# Side-chain swaps in a nanobody designed against a DUF3006 protein

The starting design is a 118-residue nanobody, modelled against a strand of a DUF3006 domain-containing protein from Halobacteria. All structures and effects on binding described here come from computation, not experiment.

Target sequence (possibly one domain of the protein): MSDGTYTATVDRIEEGIAVCLLESEGEVIDERRLDAGELPDDCGEGTVLEIELRNDEVVALTPDRGESERRRERAQSRFDRLSRRPDEER

Starting nanobody: EVQLVESGGGLVQPGGSLRLSCTASGMISDISAMGWYRQAPGNQRELAATIFSAGYTNYADSVKGRFTISRDKNTVYLQMNSLKPEDTAVYYCHLRLYISITRQENYWGQGTQVTVSS

Residues are numbered sequentially along each chain, without an antibody numbering scheme.

The nanobody lies along the target from Glu27 to Leu34, a stretch that mixes charged and hydrophobic residues. In CDR2, Phe52 covers target Val28 through Glu31, Tyr56 rests on target Leu21 and Val28, and Asn58 meets target Ile29. Binder Ser53 and the backbone of Ala54 hydrogen-bond to target Glu31.

In CDR3, Arg96 forms a salt bridge with target Asp30 and a hydrogen bond to the target Glu31 backbone, while lying near the like charge of target Arg32. Binder Tyr98 hydrogen-bonds to target Glu31 and leans on target Arg33, and binder Thr102 contacts target Arg33 and Leu34. The binder's own Asp30, in CDR1, pairs with target Arg33, and framework Lys64 pairs with target Glu27.

Every swap below is in the binder. Each variant is made from, and compared with, the best design so far.

## 1. p.Ser53Arg and p.Arg96Leu

With p.Ser53Arg in CDR2 and p.Arg96Leu in CDR3, predicted affinity is much lower. The complex cannot be modelled reliably, so the new contacts are unknown. Both original side chains hydrogen-bonded to target Glu31, and Arg96 also paired with target Asp30. Crowding by the long new arginine or loss of those polar contacts could be responsible, but this variant cannot separate the swaps.

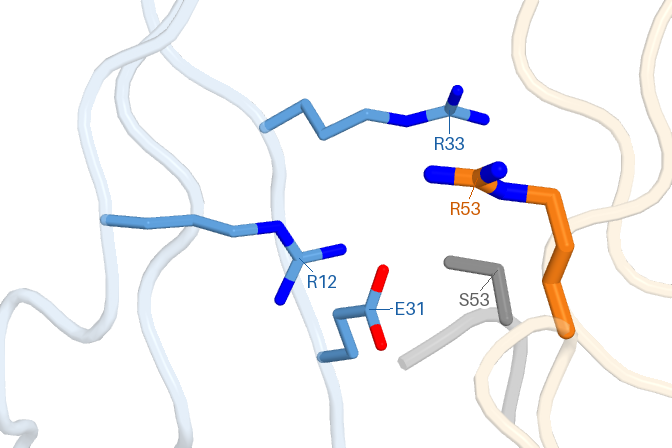
The p.Ser53Arg swap, with the old side chain in gray, the new one in orange, and target Arg12, Glu31 and Arg33 in blue. Throughout, dashed lines are the polar contacts of just the one model drawn; the description keeps to bonds found in a majority of the models.

## 2. p.Ser32Arg

The CDR1 swap p.Ser32Arg has a negative predicted effect. Serine only grazed target Glu31. Arginine reaches that residue's backbone and forms a salt bridge with target Asp30, but also approaches target Arg32. Meanwhile, binder Arg96 loses its hydrogen bond to the same backbone. The new arginine appears to compete for existing partners while adding repulsion.

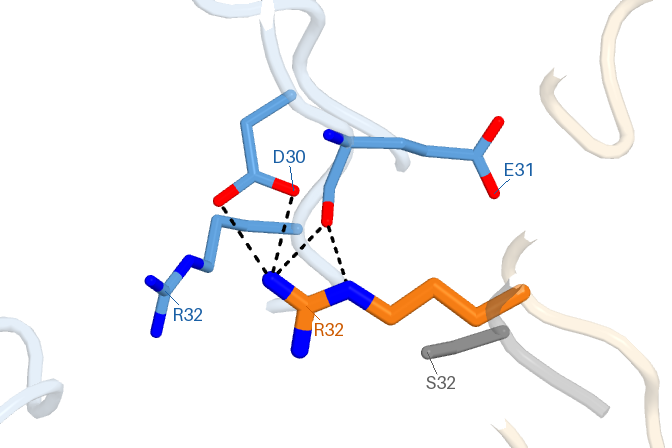
Binder p.Ser32Arg beside target Asp30, Glu31 and Arg32.

## 3. p.Asp30Ser

The variant carrying p.Asp30Ser in CDR1 is a poorer predicted binder. Aspartate lay against target Arg33 in a salt bridge, whereas serine offers it only a neutral hydrogen bond. Binder Ser32 and Ser53 gain hydrogen bonds, but Tyr98 loses its bond to target Glu31. The added bonds apparently do not make up for the missing charge pair.

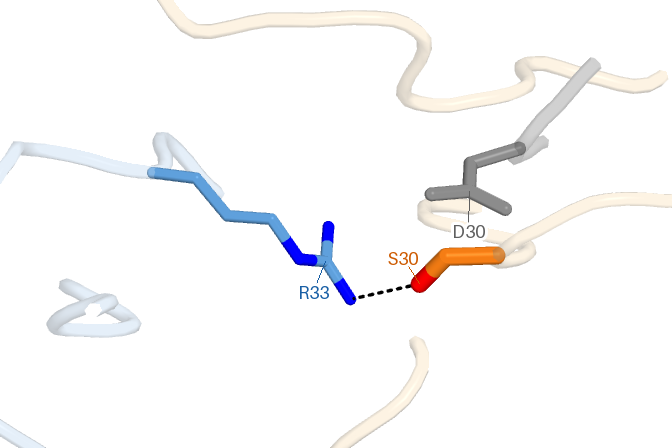
Binder p.Asp30Ser beside target Arg33.

## 4. p.Arg96Gly

In CDR3, p.Arg96Gly is predicted to be tolerated, with little change either way. Glycine gives up the salt bridge with target Asp30 and the hydrogen bond to the target Glu31 backbone, but it also removes a positive charge near target Arg32. Binder Gln104 takes over the backbone bond. Losses and gains may roughly cancel, and the design keeps Arg96.

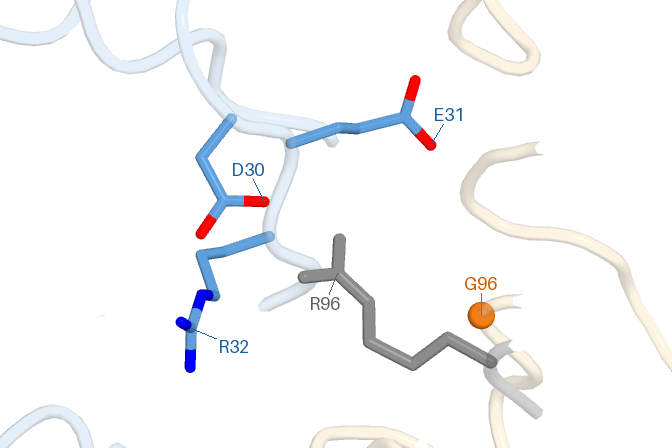
Binder p.Arg96Gly with target Asp30, Glu31 and Arg32.

## 5. p.Tyr98Leu and p.Ile101Val

Combining the CDR3 swaps p.Tyr98Leu and p.Ile101Val is predicted to be strongly damaging. Leucine still meets target Arg33, but lacks tyrosine's flat ring and its hydrogen bond to target Glu31. Valine contacts target Ile17 and Asp35, where isoleucine only brushed target Arg33. The changes at position 98 are a plausible cause, although neither swap is isolated.

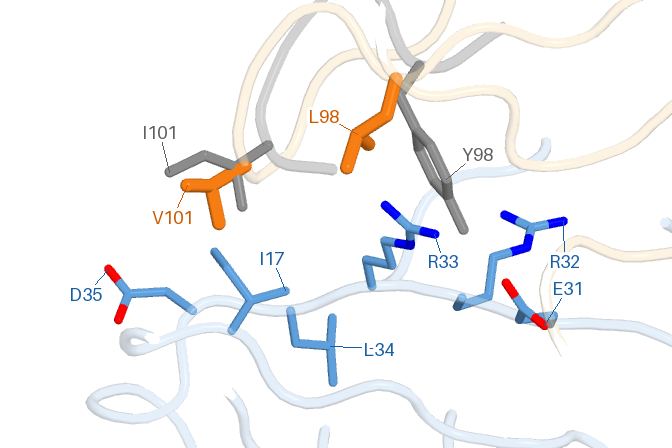
Binder p.Tyr98Leu and p.Ile101Val with target Ile17 and Glu31 through Asp35.

## 6. p.Thr102Gly

With p.Thr102Gly in CDR3, the variant comes out ahead in the prediction. Threonine rested on target Arg33 and Leu34, while glycine scarcely reaches Arg33. The neighboring binder Ile101 now settles against target Leu34. Glycine permits backbone shapes that threonine resists, which may let the loop present a more hydrophobic partner to the leucine. This variant becomes the best design so far, and Gly102 is carried forward.

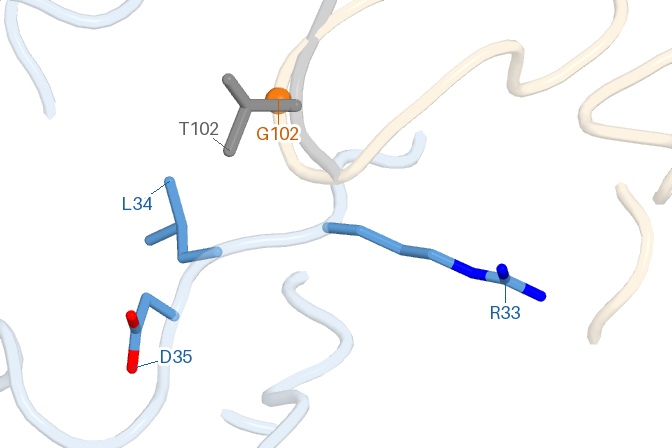
Binder p.Thr102Gly near target Arg33, Leu34 and Asp35.

## 7. p.Ala54Val

The CDR2 swap p.Ala54Val leaves predicted affinity about the same. The larger valine reaches target Leu21, but the backbone hydrogen bond from position 54 to target Glu31 disappears. Elsewhere, binder Arg103 pairs with target Glu57, and binder Gln104 bonds to the target Glu31 backbone. These exchanges seem to balance, and the swap is not kept.

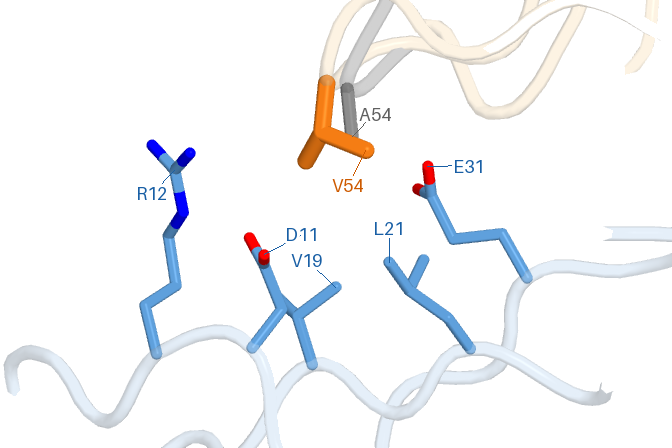
Binder p.Ala54Val among target Asp11, Arg12, Val19, Leu21 and Glu31.

## 8. p.Arg96Val and p.Tyr98Phe

Together, p.Arg96Val and p.Tyr98Phe in CDR3 have an essentially neutral predicted effect. Valine makes no lasting target contact, dropping both arginine's favorable bonds and its repulsion from target Arg32. Phenylalanine cannot hydrogen-bond to target Glu31, but its ring stays on target Arg33 and also meets target Ile17. Set beside variant 5, this suggests that the ring matters more than the hydroxyl, though both variants contain a second swap. Neither change is retained.

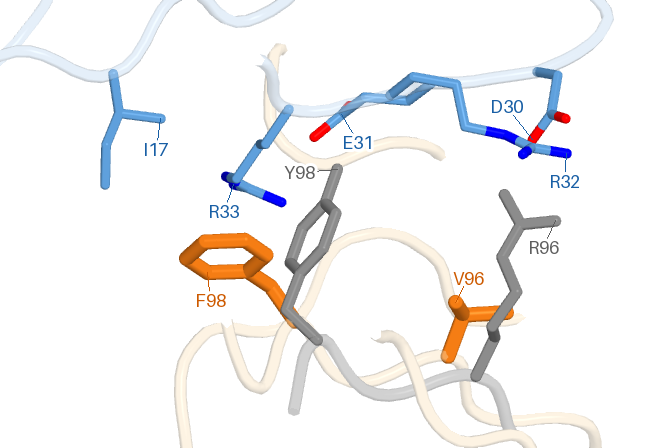
Binder p.Arg96Val and p.Tyr98Phe with target Ile17 and Asp30 through Arg33.

## 9. p.Asp30Ser with Gly102 present

Repeated in the Gly102 design, p.Asp30Ser gives lower predicted affinity. The salt bridge is lost, and this time serine hardly contacts target Arg33. As before, binder Ser32 and Ser53 gain hydrogen bonds while Tyr98 loses its bond to target Glu31. The preference for aspartate thus holds in both backgrounds.

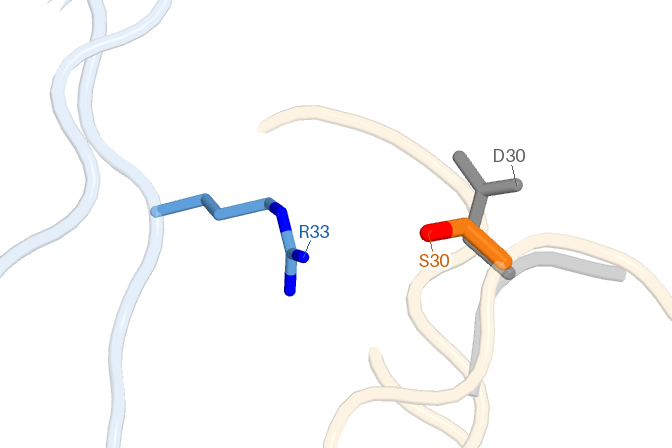
Binder p.Asp30Ser next to target Arg33.

## 10. p.Gln104Thr

The CDR3 swap p.Gln104Thr comes out behind in the prediction. Glutamine lightly touched target Glu31 and Arg32, and the shorter, branched threonine instead grazes target Asp56. Such faint contacts do not explain the result.

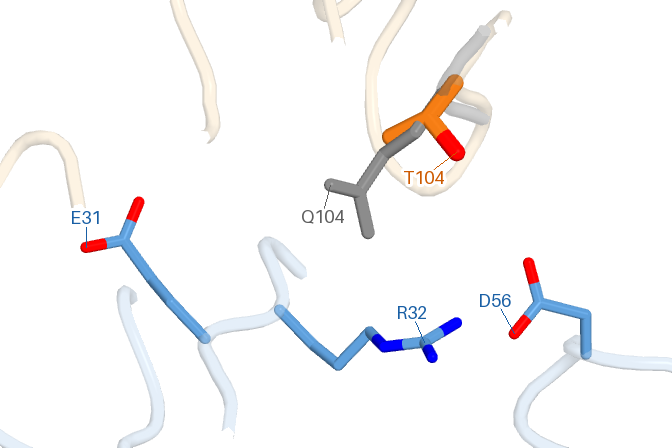
Binder p.Gln104Thr with target Glu31, Arg32 and Asp56.

## 11. p.Asp30Asn

For p.Asp30Asn in CDR1, the predicted effect is negative. Asparagine is nearly the size and shape of aspartate but is uncharged, and the salt bridge with target Arg33 gives way to a glancing contact. Together with the serine variants, this points to negative charge as the useful property here.

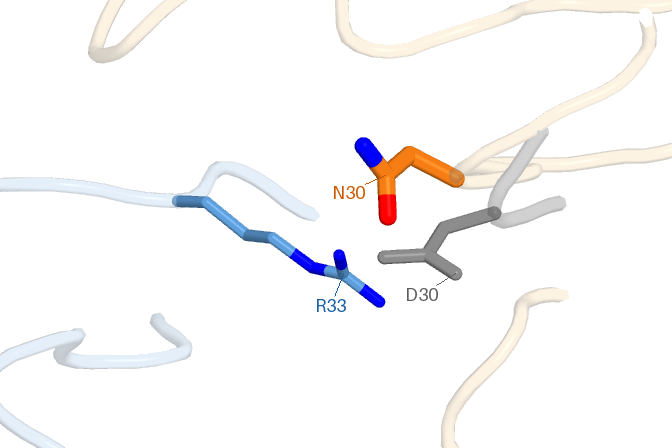
Binder p.Asp30Asn beside target Arg33.

## 12. p.Phe52Tyr and p.Ile101Phe

Pairing p.Phe52Tyr in CDR2 with p.Ile101Phe in CDR3 produces a far poorer predicted binder. Tyrosine adds a hydrogen bond to the target Ile29 backbone but loses contact with target Val28. At position 101, isoleucine met target Ile17, Leu34 and Asp35, whereas phenylalanine keeps only Asp35. Both enlarged side chains give up hydrophobic partners, so either or both could account for the decline.

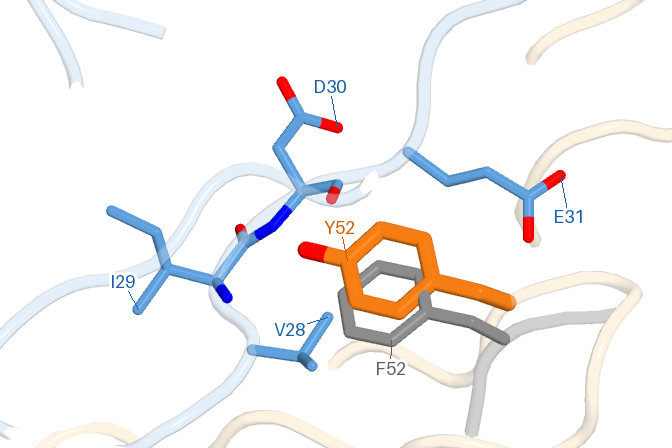
Binder p.Phe52Tyr along target Val28, Ile29, Asp30 and Glu31.

## 13. p.Ser53Ile

The CDR2 swap p.Ser53Ile is predicted to be severely damaging. No dependable arrangement of the complex emerges. Serine donated a hydrogen bond to target Glu31, which the bulky, nonpolar side chain of isoleucine cannot do. Variant 1 also enlarged this residue and also could not be placed, suggesting that the site needs something small and polar.

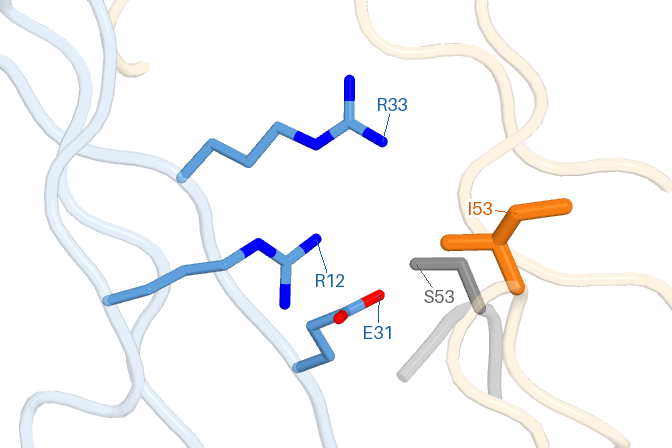
Binder p.Ser53Ile with target Arg12, Glu31 and Arg33.

## 14. p.Ser100Gly

Predicted affinity is virtually unchanged by p.Ser100Gly in CDR3. Neither residue makes a persistent target contact, so removing the side chain probably costs the interface little. The design keeps serine.

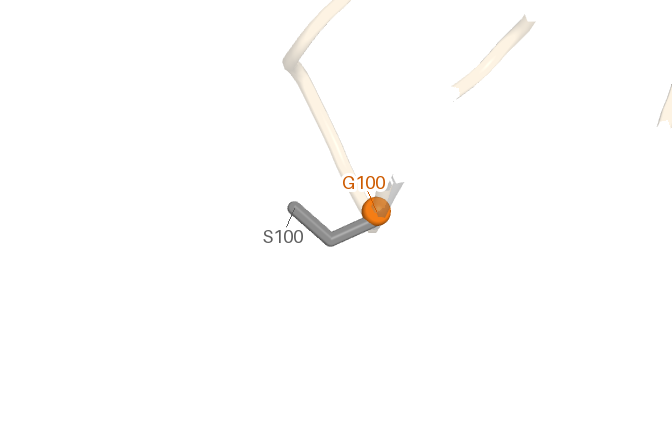
Binder p.Ser100Gly, with no target residue near enough to be shown.

## 15. p.Ala54Val and p.Asn106Gln

The combination of p.Ala54Val in CDR2 and p.Asn106Gln in CDR3 is predicted to be advantageous. Valine now lies against target Leu21 and Glu31 while preserving the backbone hydrogen bond that it lost in variant 7. Neither residue at position 106 makes a stable target contact.

The surroundings shift as well. Binder Arg96 leaves target Asp30 and the Glu31 backbone to pair with target Asp56, and binder Ser32 bonds to that backbone instead. Binder Arg103 pairs with target Glu57, while binder Asn58 leaves target Ile29.

Valine alone made no clear difference, so Gln106 may act indirectly, perhaps through the shape of CDR3, but it is not tested alone. Both swaps are carried forward in the new best design so far.

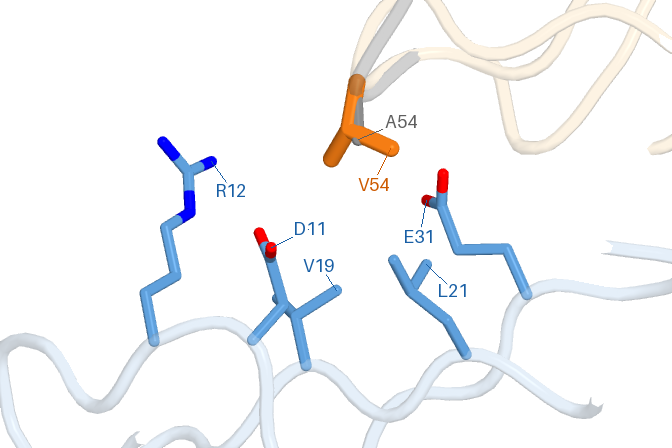
Binder p.Ala54Val with target Asp11, Arg12, Val19, Leu21 and Glu31.

## 16. p.Arg96Leu

On its own, p.Arg96Leu in CDR3 has a large negative predicted effect. Leucine escapes the repulsion from target Arg32, but loses the salt bridge with target Asp56 and only skims target Asp30. Binder Ser32 and Val54 also lose their hydrogen bonds to target Glu31.

Glycine and valine were tolerated here in earlier backgrounds, so arginine is not always needed. Its new pairing may make it more valuable, or leucine, present in variant 1 too, may fit poorly.

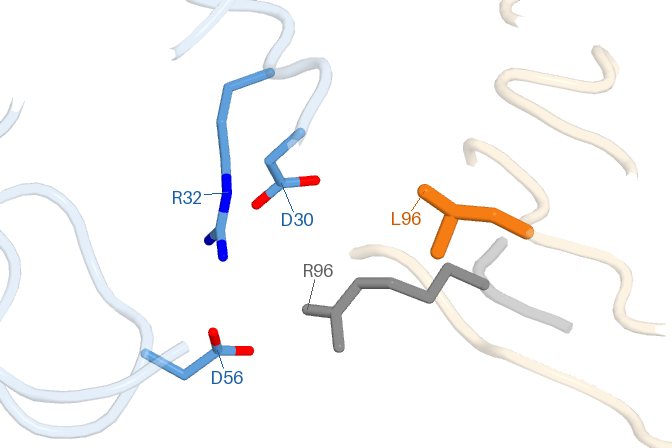
Binder p.Arg96Leu among target Asp30, Arg32 and Asp56.

## 17. p.Ile101Ser

With p.Ile101Ser in CDR3, predicted affinity is lower. Isoleucine lay against target Arg33 and Leu34, whereas serine keeps no regular contact with the target. The small polar side chain probably leaves this patch uncovered, and the design retains isoleucine.

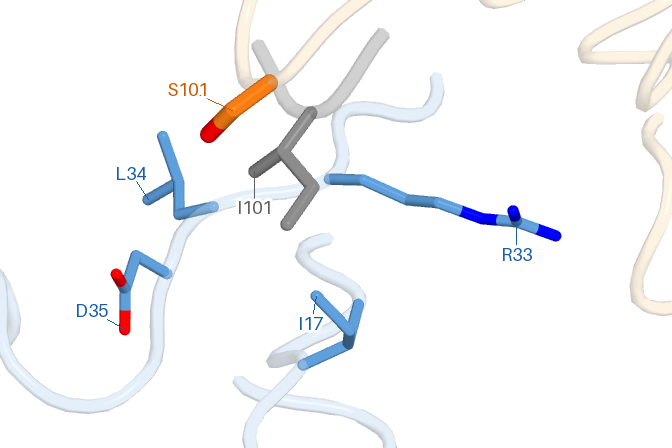
Binder p.Ile101Ser with target Ile17, Arg33, Leu34 and Asp35.

## The final design

The best design overall is variant 15, which carries p.Ala54Val, p.Thr102Gly and p.Asn106Gln. It is a better predicted binder than the starting nanobody, although confidence in its modelled interface is only moderate.

Final nanobody: EVQLVESGGGLVQPGGSLRLSCTASGMISDISAMGWYRQAPGNQRELAATIFSVGYTNYADSVKGRFTISRDKNTVYLQMNSLKPEDTAVYYCHLRLYISIGRQEQYWGQGTQVTVSS

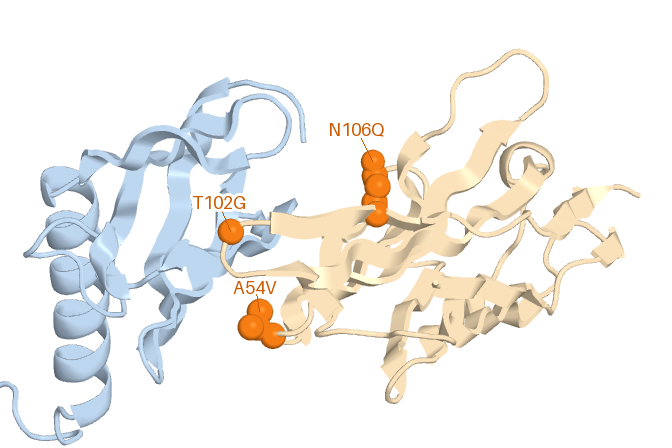
The final complex, with the target in pale blue, the binder in pale orange and the side chains that differ from the start as orange spheres.

## What this target wants from a binder

The predictions favor a binder built around target Glu31 and Arg33. They call for a small hydrogen-bond donor at binder position 53, facing the glutamate, and a negative charge at binder position 30, facing the arginine. An aromatic ring at binder position 98 also appears to suit target Arg33.

Hydrophobic contacts flank this center. Binder Phe52, Val54 and Tyr56 together cover target Leu21, Val28 and Ile29, although their separate benefits are not established. On the other side, the predictions favor isoleucine at binder position 101 against target Leu34, with glycine at 102. Binder Lys64, Arg96 and Arg103 pair with target Glu27, Asp56 and Glu57, but only position 96 is tested, and its value seems to depend on context.

The predictions argue against bulk at binder position 53, a neutral residue at 30, an added arginine at 32, leucine at 96, serine at 101 and threonine at 104. The pairs p.Tyr98Leu with p.Ile101Val and p.Phe52Tyr with p.Ile101Phe are also disfavored. Throughout, a new contact has to be weighed against those it displaces.